User: The target is a bacterial SUI1 domain-containing protein.

Target sequence: MSKQKKQRYEGIVYSTDSSFSYEEGLNLETDTLPNEKQRLKVLLDRKSRKGKVVTVVEGFVGKDSDLQELAKLLKQKCGVGGSAKEGEILIQGDFKQKVFDILISGGYSVKQVGG

Starting nanobody, numbered sequentially along the chain: QVQLVESGGGLVQAGGSLRLSCAASGLTFGPGLTAWFRRAPGKEREFVAAILEIPPWTYYADSVKGRFTISRDHAKNTVSLQMNSLRPEDTAVYYCAAARSGSSEGYELESIYEYWGQGTRVTVSA

Model: All structures and changes in binding described here are predicted, not measured.

User: What does G102S in the binder's CDR3 do?

Model: Computed binding goes down. Neither the starting design nor this variant has a reliable placement on the target, so contacts cannot explain the difference. The starting design remains the parent.

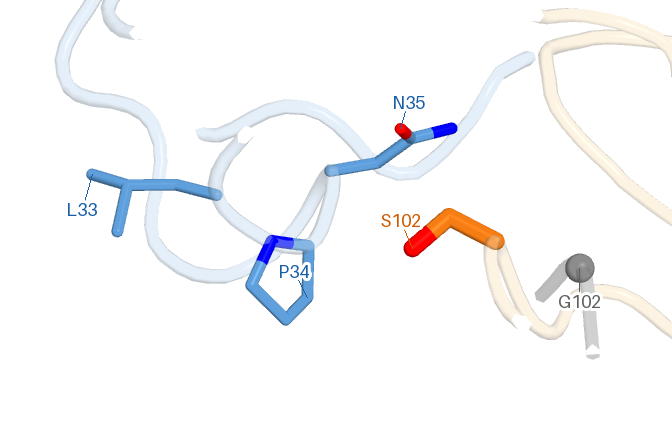
G102S near target L33, P34 and N35, with the parent overlaid on the variant's pose (old side chain gray, new one orange, target residues blue). Throughout, dashed lines are the polar contacts of just the one model drawn; the text counts only contacts that most of the models share.

User: And I54Q in CDR2?

Model: This variant is also a poorer predicted binder. A polar amide replaces a hydrocarbon side chain, but with both placements uncertain, no particular contact can be blamed.

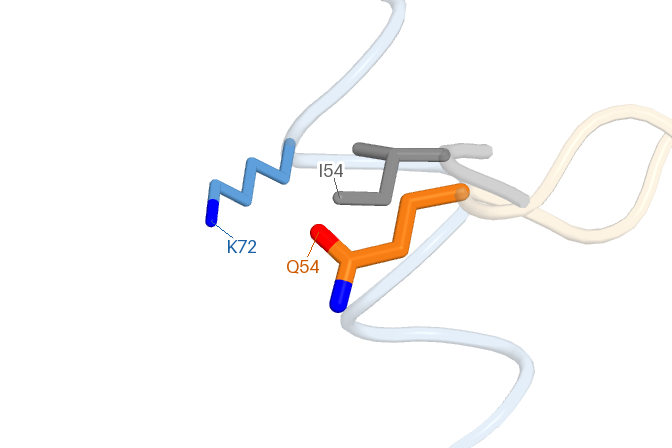
I54Q and target K72, with the parent overlaid on the variant's pose.

User: What about S103R in CDR3?

Model: It is predicted to stabilize the complex and becomes the parent. The binder now has a credible placement, in which R103 grazes target E36 and G106. A long, positive side chain may suit the acidic E36, though such light contact only partly explains the gain.

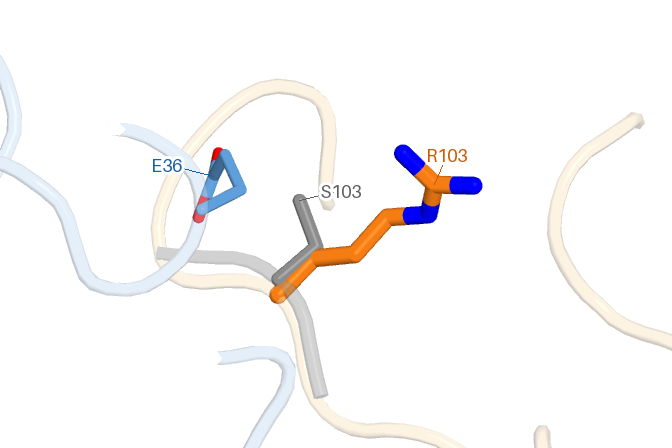
S103R beside target E36.

User: How does W57Q in CDR2 compare with that parent?

Model: It is predicted to bind much more weakly. W57 rests against target D66 and hydrogen bonds to E69, both acidic helix residues. With glutamine the binder's placement becomes uncertain, perhaps because a smaller, neutral side chain cannot engage both.

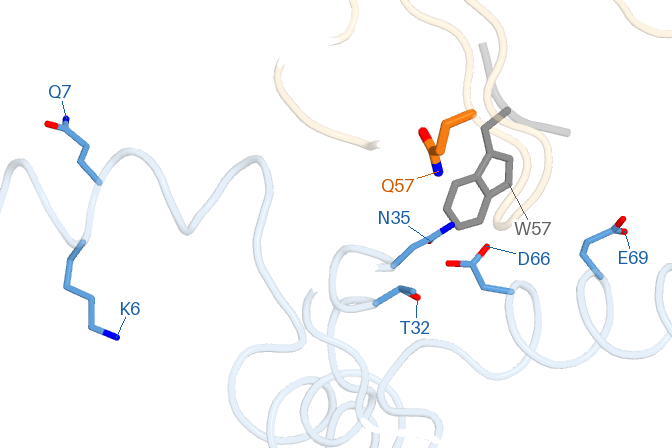
W57Q with target residues including N35, D66 and E69.

User: What happens with G106R in the binder's CDR3?

Model: Computed binding drops sharply. Binder G106 makes no consistent target contact, yet the arginine variant has no dependable binding mode. Contacts do not explain this; the loop may need glycine's small size or backbone freedom.

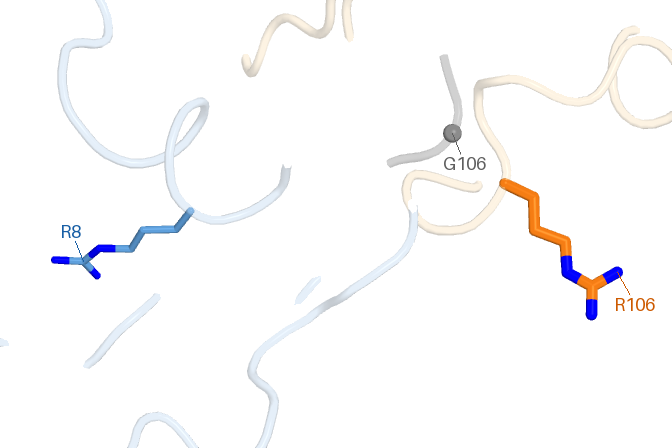
Binder mutation G106R with target R8.

User: And P55W in CDR2?

Model: It is predicted to destabilize the complex greatly. P55 lightly contacts target N35, E69 and Y108, whereas the variant cannot be placed reliably. Proline may shape the loop, and the bulky indole may not fit this close to the target.

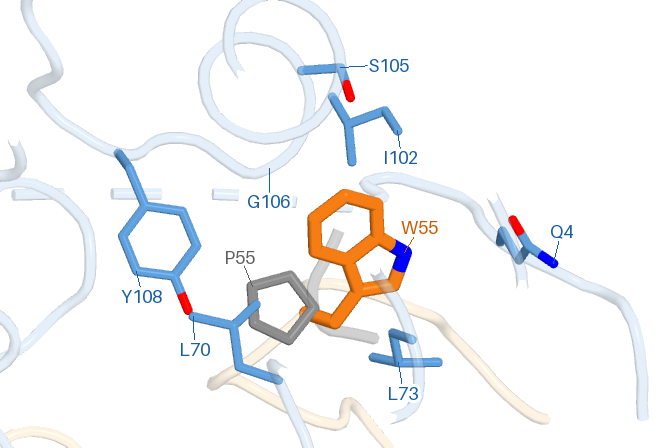
P55W with target residues including L70, L73, I102 and Y108.

User: What does E105D in CDR3 do?

Model: It gives a far poorer predicted binder. E105 lies against target P34, forms a backbone hydrogen bond with E36 and a salt bridge with K37, but also sits near the negative charge of E36. The variant's placement is unresolved. Plausibly, the shorter aspartate keeps the repulsion while reaching the favorable partners less well.

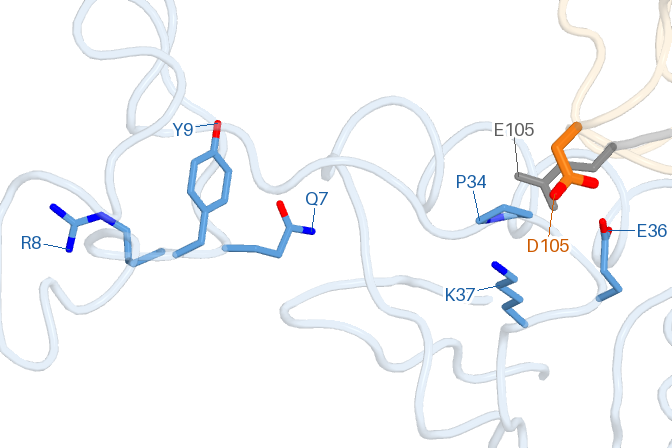
E105D with target residues including P34, E36 and K37.

User: How about L52M in CDR2?

Model: Computed binding falls a long way. L52 only brushes target N35 and G106, and methionine leaves the docking uncertain. Those contacts seem too slight to explain the loss, so the branched leucine may instead support the binder's own loops.

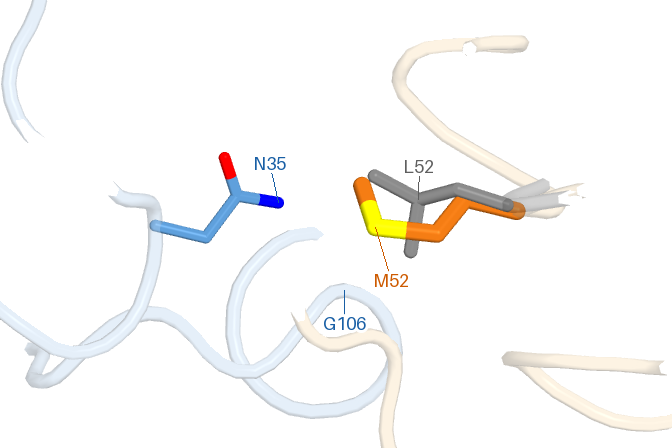
L52M near target N35 and G106, with the variant overlaid on the parent's pose.

User: What about R103K?

Model: This variant is predicted to bind far more weakly. The arrangement that puts R103 near target E36 and G106 is no longer well defined. Positive charge alone appears insufficient; arginine's reach and its flat, hydrogen-bonding guanidinium group may matter.

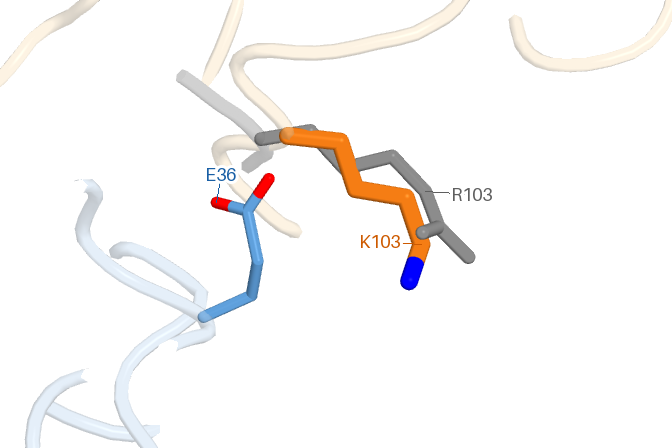
R103K beside target E36.

User: And I54F?

Model: It is predicted to destabilize the complex. In the parent, I54 nestles against target L73, K77 and I102 and forms a backbone hydrogen bond with N35. Phenylalanine gives no trustworthy placement, suggesting that this largely hydrophobic patch is selective about size or shape.

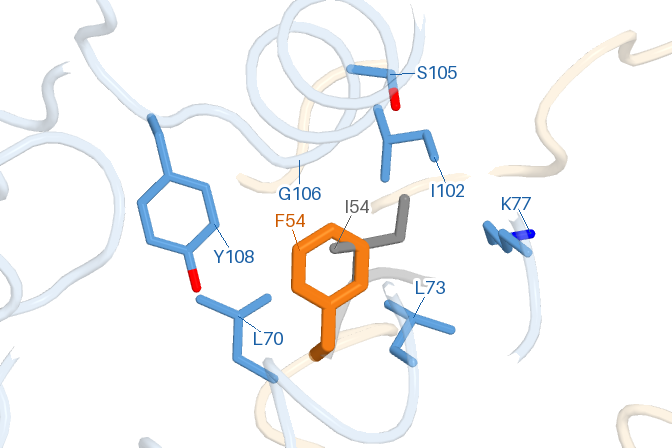
I54F with target residues including L73, K77 and I102.

User: What does E105S do?

Model: Computed binding goes up, making S103R+E105S the parent. Binder S105 keeps the contact with target P34 and the backbone hydrogen bond with E36. It gives up the salt bridge to K37, but replaces the like-charge encounter with E36 by a hydrogen bond.

The binder also shifts: R103 now lies against target E36 and forms a salt bridge with it, while binder S104 hydrogen bonds to target N35. Removing a negative charge probably lets the loop settle around E36.

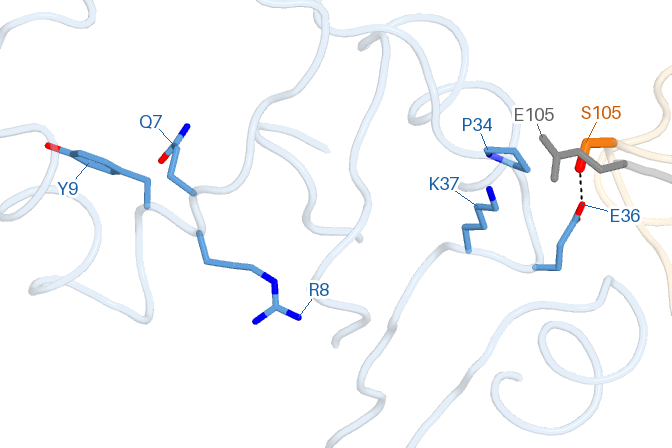
E105S with target residues including P34, E36 and K37.

User: How does I54P fare on that parent?

Model: It is a much poorer predicted binder. I54 here contacts target L73, K77, I102 and G106 and retains its backbone hydrogen bond with N35. With proline no clear binding mode emerges; its ring probably covers less of the patch and may distort the backbone.

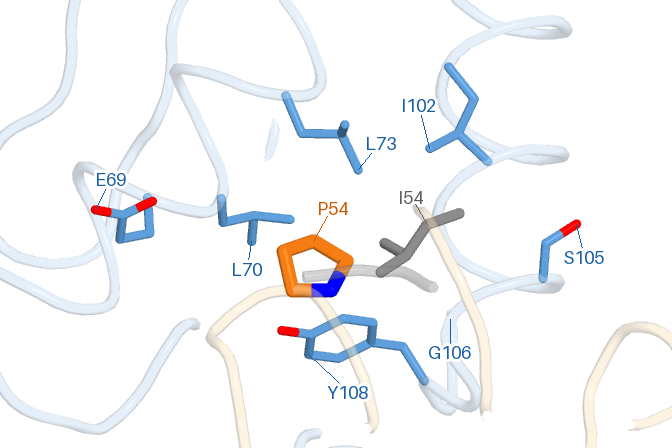
I54P with target residues including L73, I102 and G106.

User: And R103N?

Model: It is predicted to destabilize the complex substantially. The salt bridge to target E36 disappears, and asparagine only skims target E36 and G106. Elsewhere, binder I54 loses contact with target L73 and G106, and binder S104 loses its hydrogen bond to target N35. This suggests that arginine helps seat both loops.

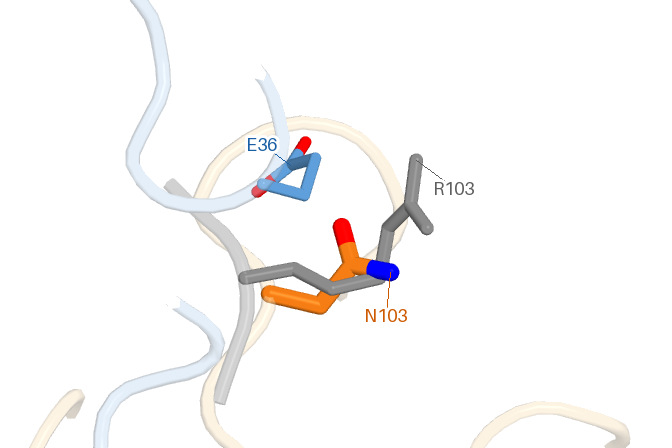
R103N beside target E36.

User: What happens with I54L?

Model: Computed binding goes down steeply. Isoleucine's fit against target L73, K77, I102 and G106 gives way to an uncertain placement. Leucine has the same size and similar hydrophobicity, so isoleucine's branching next to the backbone may be what matters. Glutamine, phenylalanine and proline lack that feature too.

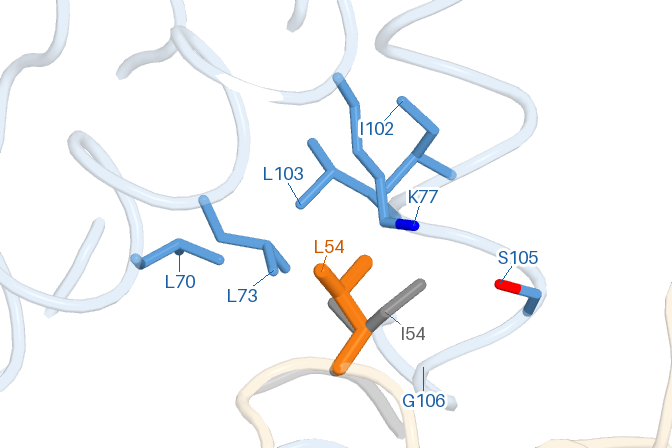
I54L near target L73, K77, I102 and G106, with the variant overlaid on the parent's pose.

User: What about W57R?

Model: This variant is predicted to bind more tightly, and the parent becomes W57R+S103R+E105S. Tryptophan leans on target D66 and E69 and hydrogen bonds to E69. Arginine forms salt bridges with both as the binder shifts. It likely supplies the reach and complementary charge that glutamine lacks.

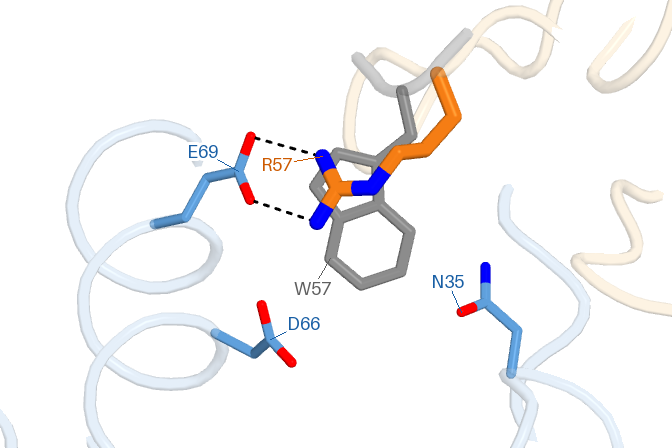
W57R with target N35, D66 and E69.

User: And S105R in the binder?

Model: It is a far poorer predicted binder. Serine fits against target P34 and hydrogen bonds with E36, while the arginine variant has no reliable orientation. Despite the acidic neighbor, arginine may be too large, or be repelled by target K37. Together with the glutamate and aspartate results, this points to a preference for a small, neutral, polar residue.

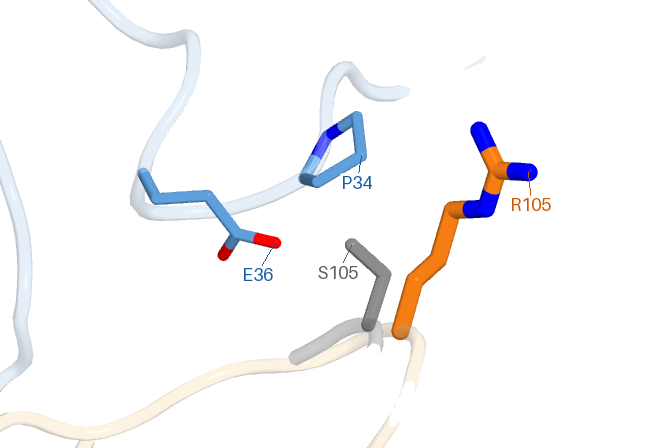
Binder mutation S105R with target P34 and E36.

User: Which design ranks highest overall?

Model: W57R+S103R+E105S is a far better predicted binder than the starting design, with moderate confidence in its modelled interface.

Its sequence: QVQLVESGGGLVQAGGSLRLSCAASGLTFGPGLTAWFRRAPGKEREFVAAILEIPPRTYYADSVKGRFTISRDHAKNTVSLQMNSLRPEDTAVYYCAAARSGRSSGYELESIYEYWGQGTRVTVSA

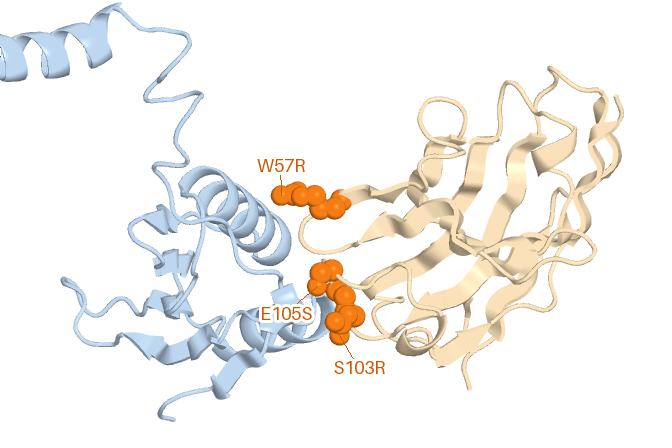
The whole final complex, with the target pale blue, the binder pale orange and side chains that differ from the start as orange spheres.

User: What does this target want from a binder?

Model: The predictions favor arginines at two acidic sites, together with a closely fitted hydrophobic contact. In CDR2, R57 pairs with target D66 and E69, and P55 rests on E69. Binder I54 covers target L73, I102 and G106 while forming a backbone hydrogen bond with N35.

In CDR3, they favor R103 for its salt bridge to target E36, followed by small hydrogen-bonding residues: binder S104 and S105 engage the target stretch from P34 to E36. Binder S101 and G102 add hydrogen bonds to the backbone of target I104 and S105, respectively.

The predictions also favor keeping binder L52, P55 and G106, and avoiding acidic residues or arginine at binder position 105. They warn against assuming that similar side chains are interchangeable, since I54L, L52M, R103K and E105D each lower computed binding sharply.